# Design review: an antibody Fv against an Ancylostoma Core-2/I-Branching enzyme

## The starting design and how it sits

The starting design is an antibody Fv, a paired heavy-chain and light-chain variable domain, set against a Core-2/I-Branching enzyme from Ancylostoma. The target sequence may cover just one domain of the enzyme. All structures and outcomes here come from a structural model, so they are plausible predictions that no experiment has checked.

Target: MCSTFAGYMRVGRESLARAPAKEVQQTEYVQKITKNRTKLISRDIDMSCEGLRSRILPPKELKPLKPFSVAYARIVYEGYEFIEDELRSGYHPQNFFCYSVDSKANDEFNRRIEALQKCFPNVLITKARFDINRFGLFMNHAYYECFKLLADKPGWGYLILMQVRLALQ

Starting design: VH: EVQLQQSGPELVKPGASVKMSCKASGYTFTKYYSHWVKQKPGQGLEWIGYIDPDDGDTKYNEKFKGKATLTSDKSSSTAYMELSSLASEDSAVYYCARQTSLQSFDYWGQGTLVTVSA VL: NIMMTQSPSSLAVSAGEKVTMSCKSSQSVYNPDYLMNFLAWYQQKPGQSPKLLIYWAKYQVSGVPDRFTGSGSGTDFTLTISSVQAEDLAVYYCHQGASGYTFGGGTKLEIK

The predicted pose of the binder on its target:
């Protein structure tokens, strides 16, 4: 069973607009015992927009988010199927989901994660790549790439910086 | 595979009521809205309403309020429509359809013909 | 509610010809949260149920021939069949899902 840490920080949109280079600390978050597989099995899955939308979009219309929506930033490099499942479970068309791809990501992961941006206007994939180590080197740069993509997007009031998904220790 | 199987044709007299069914298979019935659409012979499509099978919530085209009543049964994965106070203008084929998050109807039943004999 | 107007009401063409048909809404069907137009196209062949061809104005459902393309935005939409085939004999309906659910009156396509 795999453990997932979901650390986050909340930053008001007005603060980000005035100080776009500001850095934020992330909050760490430990889930109940899940664990222990560190490798995800790659499968041949339908990466067309029809396939992605059928798996990710909620079957029913969601209620509008008010007074504002939320933007998410996550640093990723592997485990596409888990990331897709996370997106599915938390999807709302008013939210924004930015993935900052670590330079460690292989070609297949890059192809799959970038396909999301093509099919979902509210999913954003960074172009810059950083090698994030366990001490957080370049983490703020990686999150800042997401802020740059989000700065002109309407409707969100807070940016949540989600924890980098790490291999199980 | 997704299928919507509708009940058979109905021949009814003016003033009567009719209740038709739409049995869903190949998907989780409670996760999708079920819609009903009217089509008079040789004419276009007219939206009647939908039901959310999860909680029984409904929405109707104003034109069909009081005419159509939508219900569903989770245990049999079946949506129902009852038409009341039938008149000749109610003679039509009635379709059920599944709505997706794409705000469109991706699967349709075969239709139920209702004929109101004057 | 949003009214949908299709034109022409019918047309006849020879196999191989290009066909366009229009769908106009009384209000915008653009949704700013999805950044998409909630406009669909359906094909109904004689004696059959409607079949979804195009969703969100321009995206084909899997299995729909490439000759069917949707375009347009806001209030003005077009379905194009680049090279009509005999099996394309049908009535084509546009449909909006932005505010309620409304079908256009249909465009009947006949093959000479």
């Amino acid at each position: 069973m795999c453990s997932t840490f979901a650390g986050y920080m909340r930053v008001g949109r007005e603060s980000l607009a005035r100080a776009p280079a500001k850095e934020v600390q992330q909050t760490e978050y430990v889930q109940k015992i899940t664990k222990n597989r560190t490798k995800l099995i790659s499968r041949d899955i339908d990466m067309s927009c029809e396939g992605l939308r059928s798996r990710i979009l909620p079957p029913k219309e969601l209620k509008p988010l008010k007074p504002f929506s939320v933007a998410y930033a996550r640093i990723v490099y592997e485990g596409y199927e888990f990331i897709e499942d996370e997106l599915r479970s938390g999807y709302h068309p008013q939210n924004f989901f930015c993935y900052s791809v670590d330079s460690k990501a292989n070609d297949e992961f890059n192809r799959r994660i970038e396909a999301l941006q093509k099919c979902f206007p509210n999913v954003l994939i960074t172009k810059a790549r950083f090698d994030i180590n366990r001490f957080g080197l370049f983490m703020n740069h990686a999150y800042y790439e997401c802020f740059k993509l989000l700065a002109d997007k309407p409707g969100w009031g807070y940016l949540i910086l989600m924890q980098v998904r790490l291999a199980l220790q | 595979e997704v299928q919507l199987q509708q009940s058979g044709p109905e021949l009814v007299k003016p003033g009567a009521s009719v209740k038709m069914s739409c049995k869903a298979s190949g998907y989780t019935f409670t996760k999708y809205y079920s819609h009903w659409v009217k089509q008079k012979p040789g004419q276009g499509l007219e939206w009647i309403g939908y039901i959310d099978p999860d909680d029984g919530d409904t929405k109707y085209n104003e034109k069909f309020k009081g005419k159509a009543t939508l219900t569903s049964d989770k245990s049999s994965s079946t949506a129902y429509m009852e038409l009341s106070s039938l008149a000749s203008e109610d003679s039509a084929v009635y379709y059920c359809a599944r709505q997706t998050s794409l705000q469109s109807f991706d699967y349709w039943g075969q239709g139920t013909l209702v004929t109101v004999s004057a | 509610n949003i009214m949908m107007t299709q034109s022409p009401s019918s047309l006849a063409v020879s196999a191989g010809e290009k066909v366009t048909m229009s769908c106009k809404s009384s209000q915008s069907v653009y949704n700013p949260d999805y950044l998409m137009n909630f406009l669909a196209w359906y094909q109904q062949k004689p004696g059959q149920s409607p079949k979804l061809l195009i969703y969100w104005a321009k995206y084909q459902v899997s299995g729909v021939p490439d000759r069917f393309t949707g375009s347009g935005s806001g209030t003005d939409f077009t379905l194009t069949i680049s090279s009509v085939q005999a099996e394309d004999l049908a009535v084509y309906y546009c449909h909006q899902g932005a505010s309620g659910y409304t079908f256009g009156g249909g465009t009947k396509l006949e093959i000479k």

Residues are numbered sequentially along each chain, without an antibody numbering scheme. Antibody residues are marked heavy-chain or light-chain, and all others belong to the target.

The heavy chain grips a target loop running from Leu57 to Glu61. Heavy-chain Lys31 and Tyr32 lie against Pro59, while heavy-chain Thr30, Tyr33 and Asp52 surround Lys60. Heavy-chain Ser101 hydrogen bonds to the backbone of Pro58 and Pro59. The light chain's CDR-L2 region meets a helix bearing Glu50 and Arg53, and its CDR-L1 loop reaches Pro93, Gln94 and Pro121.

Each variant is compared with the template, meaning the best design up to that point.

## CDR-H3 and the light-chain loops

The first variant combines heavy-chain Leu102Asp with light-chain Leu35Ser, and it is predicted to bind worse. In the template, heavy-chain Leu102 rests against Arg53 and light-chain Leu35 against Pro121. The variant cannot be placed reliably on the target, so its contacts are unknown. Both edits swap a hydrophobic side chain for a smaller polar one, which may cost nonpolar contact, but their effects cannot be separated.

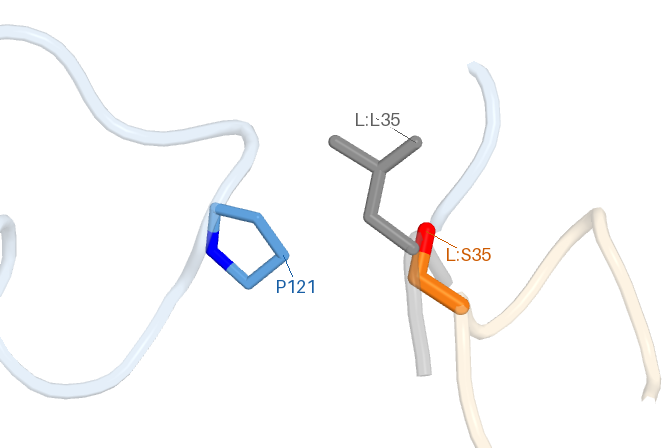
Light-chain Leu35Ser beside target Pro121, with the old side chain in gray, the new one in orange and target residues in blue. Each close-up shows one of several predicted models, with close polar atoms joined by dashes; the text follows the consensus of the predictions, so the two can differ.

Heavy-chain Thr100Val, made alone in CDR-H3, comes out behind in the prediction. The threonine only grazes Pro59, and with valine the binding mode becomes uncertain. Since the side chains are nearly the same size, the lost hydroxyl may matter, perhaps for the shape of the loop.

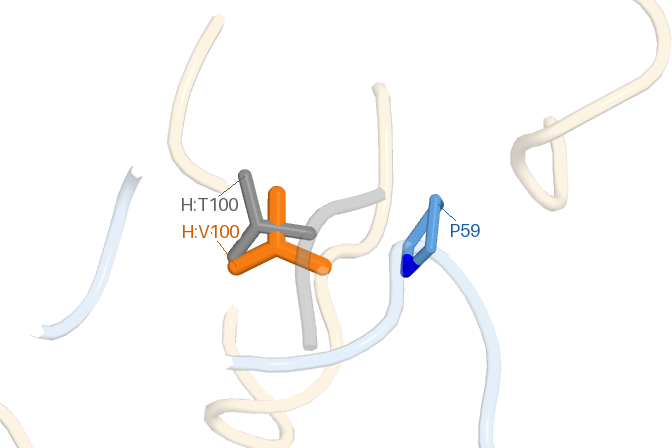
Heavy-chain Thr100Val near target Pro59.

With light-chain Tyr34Met and Ser62Asn together, predicted affinity is lower. Light-chain Tyr34 lies against Pro93 in the template, and light-chain Ser62 makes a backbone hydrogen bond with Glu50. The variant has no dependable pose. Aromatic rings stack well on proline, so losing the tyrosine is a plausible cost, though the asparagine could also be responsible.

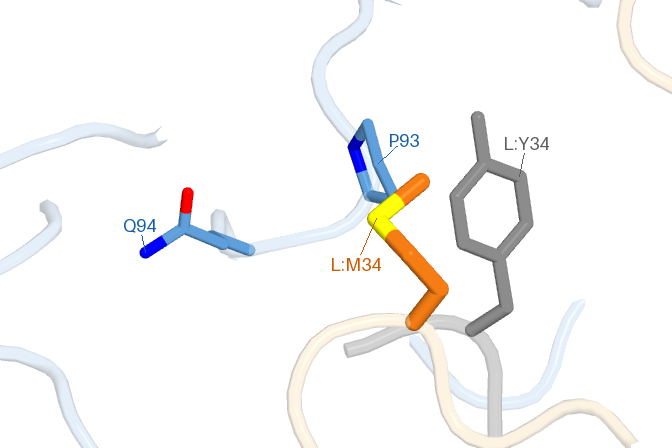
Light-chain Tyr34Met near target Pro93 and Gln94, with the variant overlaid on the template's pose.

## Around Pro59, Lys60 and Arg53

Heavy-chain Asp52Arg is predicted to impair binding. This CDR-H2 aspartate forms a salt bridge with Lys60, and once it is replaced the model settles on no clear arrangement. The likely reason is charge: arginine removes the lysine's partner and puts a bulky positive group beside it.

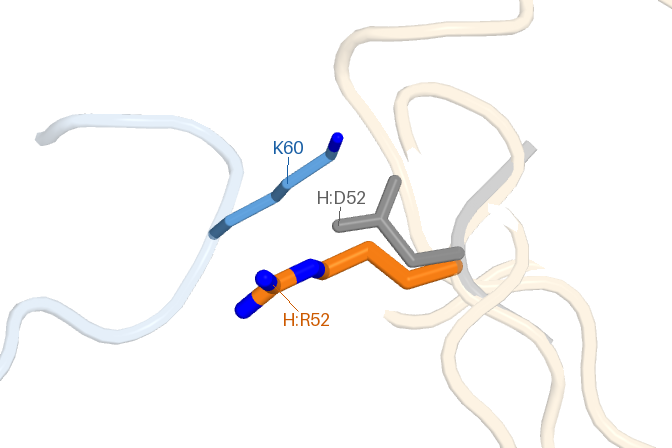
Heavy-chain Asp52Arg and target Lys60, with the variant overlaid on the template's pose.

Pairing heavy-chain Gln99Ala with light-chain Tyr59Phe leaves predicted affinity about the same. Heavy-chain Gln99 brushes Pro59 and Glu61, and alanine keeps only the faint contact with Pro59. Light-chain Phe59 lies against Arg53 as the tyrosine does. Neither the glutamine's amide nor the tyrosine's hydroxyl seems to contribute much. The template stays unchanged.

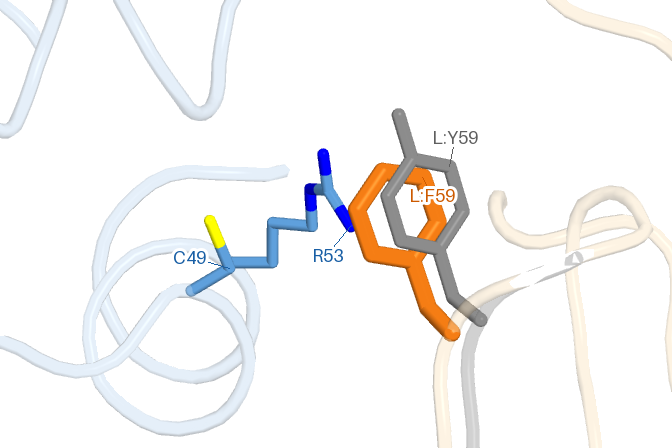
Light-chain Tyr59Phe near target Cys49 and Arg53.

A variant carrying heavy-chain Lys31Asp and light-chain Val61Ala is predicted to bind worse. In the template, heavy-chain Lys31 leans on Pro59, while light-chain Val61 hardly reaches Glu50. The variant's position is too uncertain to show what becomes of either contact.

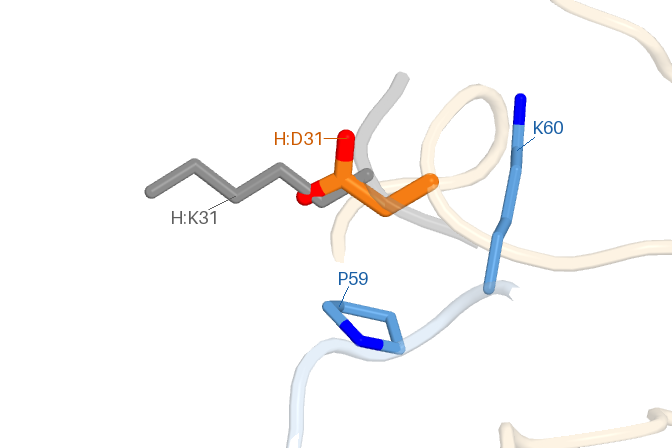
Heavy-chain Lys31Asp near target Pro59 and Lys60.

Heavy-chain Lys31Asp by itself also comes out behind in the prediction, again without a trustworthy pose. The valine edit is therefore not needed to produce a loss. Lysine's long aliphatic stem may cover Pro59 better than a short carboxylate can.

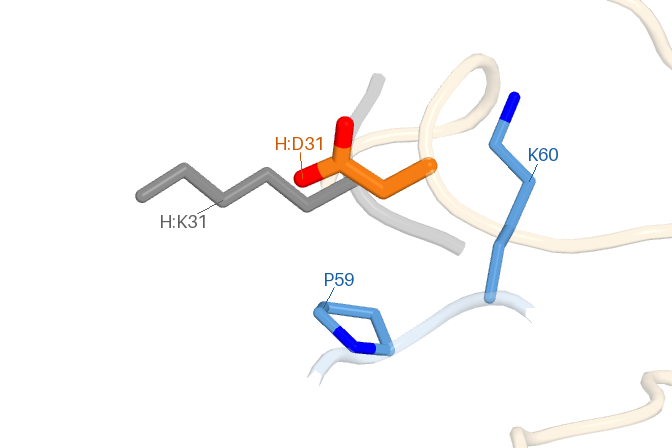
Heavy-chain Lys31Asp as a single edit, with target Pro59 and Lys60.

## CDR-H3 between Arg53 and Glu61

Heavy-chain Gln99Arg together with light-chain Tyr59Asp is predicted to improve binding greatly. Heavy-chain Arg99 forms a salt bridge with Glu61, which the glutamine only skims. Light-chain Asp59 replaces the ring's contact with a salt bridge to Arg53. Heavy-chain Ser101 also comes to lie against Lys60.

Alanine and phenylalanine at these same positions make little difference, which suggests that the gain comes from giving the target's charged side chains opposite partners. Neither edit is tested alone, so the credit belongs to the pair. Both are carried forward in the new template.

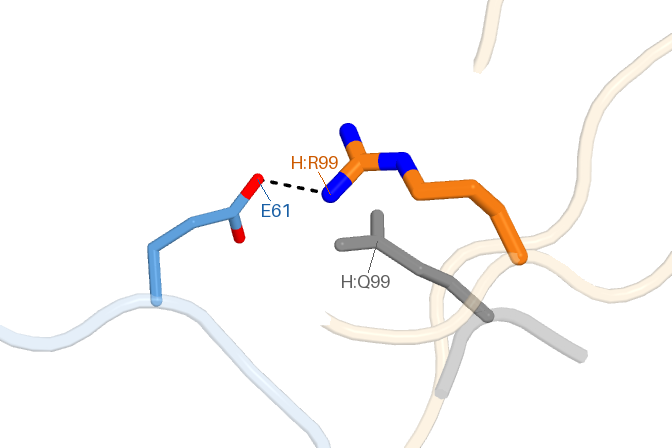
Heavy-chain Gln99Arg beside target Glu61.

On this template, heavy-chain Leu102Arg raises predicted affinity further. The leucine now lies against Leu57, and arginine keeps that contact, presumably through its aliphatic stem. Nearby, light-chain Tyr55 gains a hydrogen bond to Glu50, while light-chain Ser62 loses its backbone hydrogen bond to the same residue. The arginine forms no salt bridge, and the contacts do not fully explain the gain. This edit joins the template.

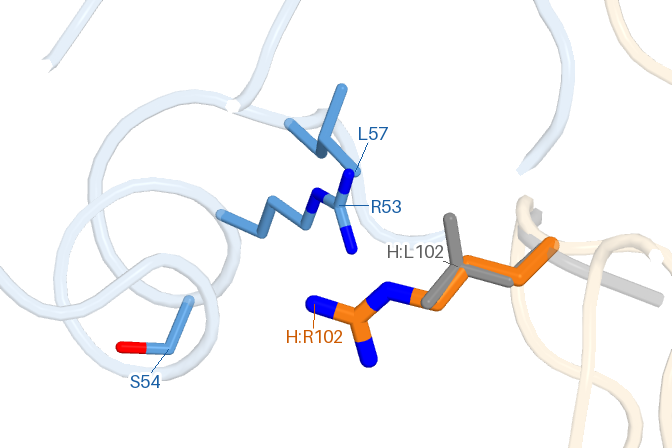
Heavy-chain Leu102Arg among target Arg53, Ser54 and Leu57.

Combining heavy-chain Thr100Val with light-chain Phe38Tyr gives a much lower predicted affinity. The valine still grazes Pro59 but loses the threonine's slight contact with Glu61. Light-chain residue 38 has no steady contact with the target in either form, and light-chain Tyr55 gains contact with Arg53. These small shifts do not account for so large a drop. The valine is suspect given its earlier result, but the added tyrosine hydroxyl may also disturb the antibody's own loops.

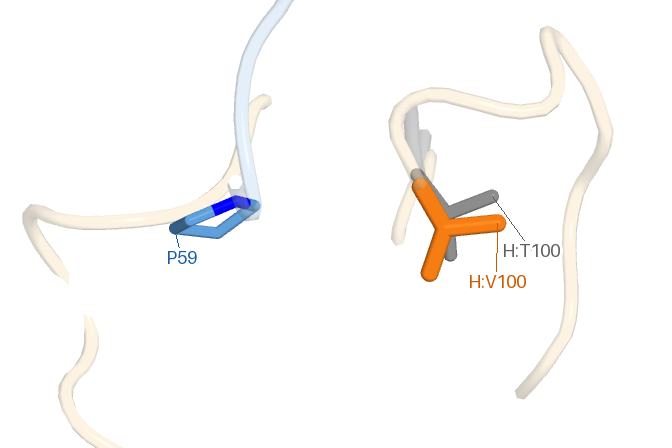
Heavy-chain Thr100Val and target Pro59.

## The CDR-L1 patch and the Pro59 loop

Heavy-chain Tyr32Phe with light-chain Tyr34Ile comes out far behind in the prediction. Heavy-chain Phe32 still meets Pro59 and light-chain Ile34 still meets Pro93, but light-chain Leu35 loses a contact it makes with Phe96 in the template. A branched side chain in place of the flat ring may shift CDR-L1. That would fit the earlier methionine variant, although neither variant isolates this position, and the hydroxyl of heavy-chain Tyr32 could matter too.

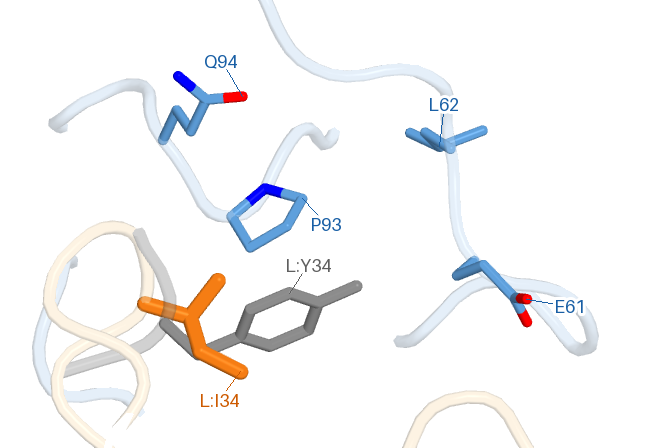
Light-chain Tyr34Ile with target Glu61, Leu62, Pro93 and Gln94.

Light-chain Asp33Leu is predicted to impair binding. In the template, the aspartate sits against Gln94, and the two residues share a backbone-to-backbone hydrogen bond. Leucine stays against Gln94 and also reaches Pro64, but the hydrogen bond disappears. The aspartate may hold the loop in a shape that allows this bond, and the added nonpolar contact apparently does not make up for it.

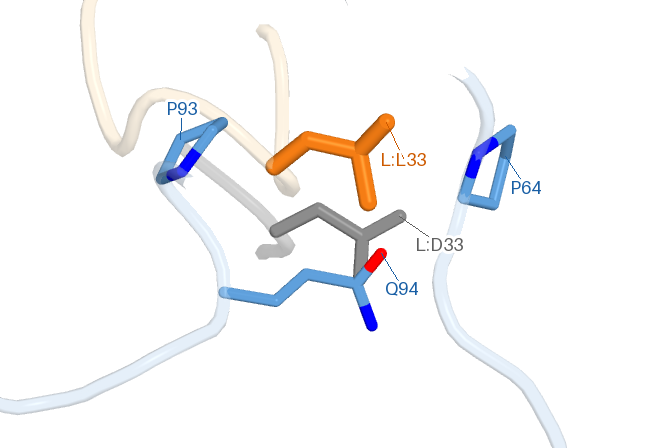
Light-chain Asp33Leu near target Pro64, Pro93 and Gln94.

With heavy-chain Thr100Phe and light-chain Asp33Ser, the antibody is predicted to bind much worse. The edits remove the threonine that skims Pro59 and Glu61 and the aspartate that meets Gln94, and no reliable pose emerges. A phenyl ring may crowd CDR-H3, or serine may fail to support CDR-L1. Each position has already proved sensitive to a single edit, so either could contribute.

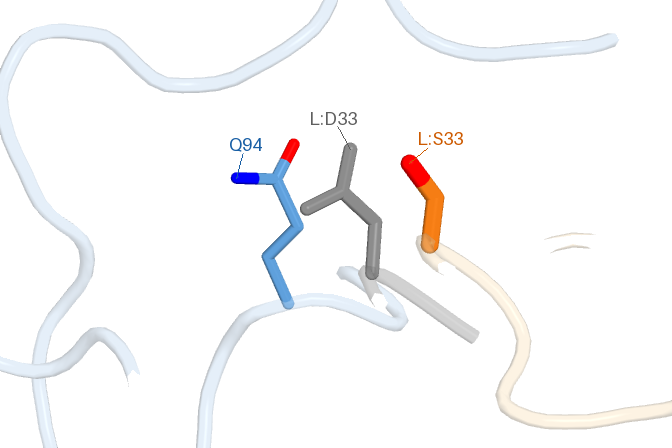
Light-chain Asp33Ser beside target Gln94.

Heavy-chain Lys31Asp, now made on the current template, again lowers predicted affinity. This time the complex holds a pose, and the aspartate touches Pro59 as the lysine does. The contacts alone thus do not explain the loss. Lysine's length or positive charge may be what suits this site, and the preference holds on both templates.

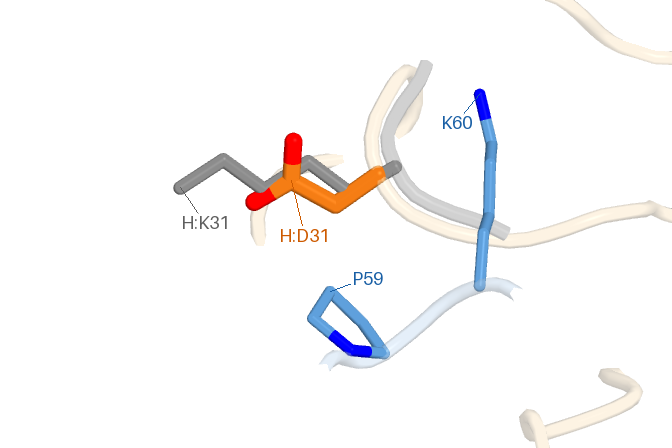
Heavy-chain Lys31Asp with target Pro59 and Lys60.

## The resulting complex

The best design overall carries heavy-chain Gln99Arg, heavy-chain Leu102Arg and light-chain Tyr59Asp. It is predicted to bind far better than the starting design, with moderate confidence in the modelled interface.

Final design: VH: EVQLQQSGPELVKPGASVKMSCKASGYTFTKYYSHWVKQKPGQGLEWIGYIDPDDGDTKYNEKFKGKATLTSDKSSSTAYMELSSLASEDSAVYYCARRTSRQSFDYWGQGTLVTVSA VL: NIMMTQSPSSLAVSAGEKVTMSCKSSQSVYNPDYLMNFLAWYQQKPGQSPKLLIYWAKDQVSGVPDRFTGSGSGTDFTLTISSVQAEDLAVYYCHQGASGYTFGGGTKLEIK

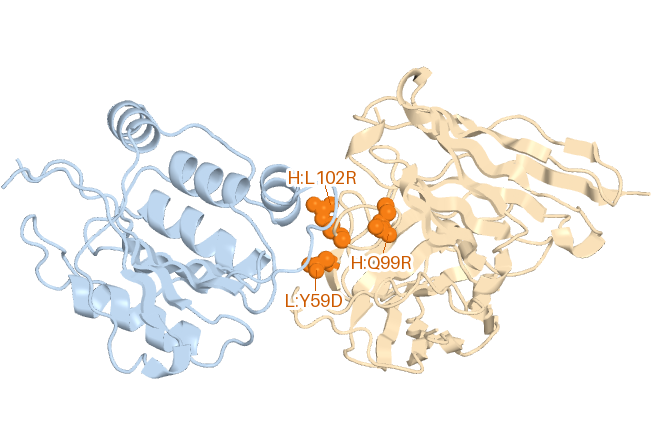
The whole final complex, with the target in pale blue, the antibody in pale orange and side chains that differ from the start as orange spheres.

## What this target wants from a binder

The predictions favor matching the target's charges: light-chain Asp59 for Arg53, heavy-chain Asp52 for Lys60 and heavy-chain Arg99 for Glu61. At heavy-chain position 102, they prefer arginine to leucine against Leu57.

Around these residues, the modelled interface relies on hydrogen bonds and nonpolar contact. Heavy-chain Ser101 bonds to the backbone of Pro58 and Pro59, heavy-chain Gln103 to Glu61, light-chain Tyr55 to Glu50 and Arg53, and light-chain Asp33 to the backbone of Gln94. Light-chain Trp56 covers Arg53 and Leu57. The prolines are met by rings or long side chains: heavy-chain Lys31 and Tyr32 at Pro59, light-chain Tyr34 at Pro93, and light-chain Leu35 and Met36 at Pro121. The case for keeping these tyrosines and the leucine rests only on combined edits.

The predictions argue against reversing the charge at heavy-chain position 31 or 52, and against replacing light-chain Asp33 with leucine. They also favor keeping heavy-chain Thr100. It hardly meets the target, yet every variant that replaces it is predicted to bind worse, even with a side chain as similar as valine.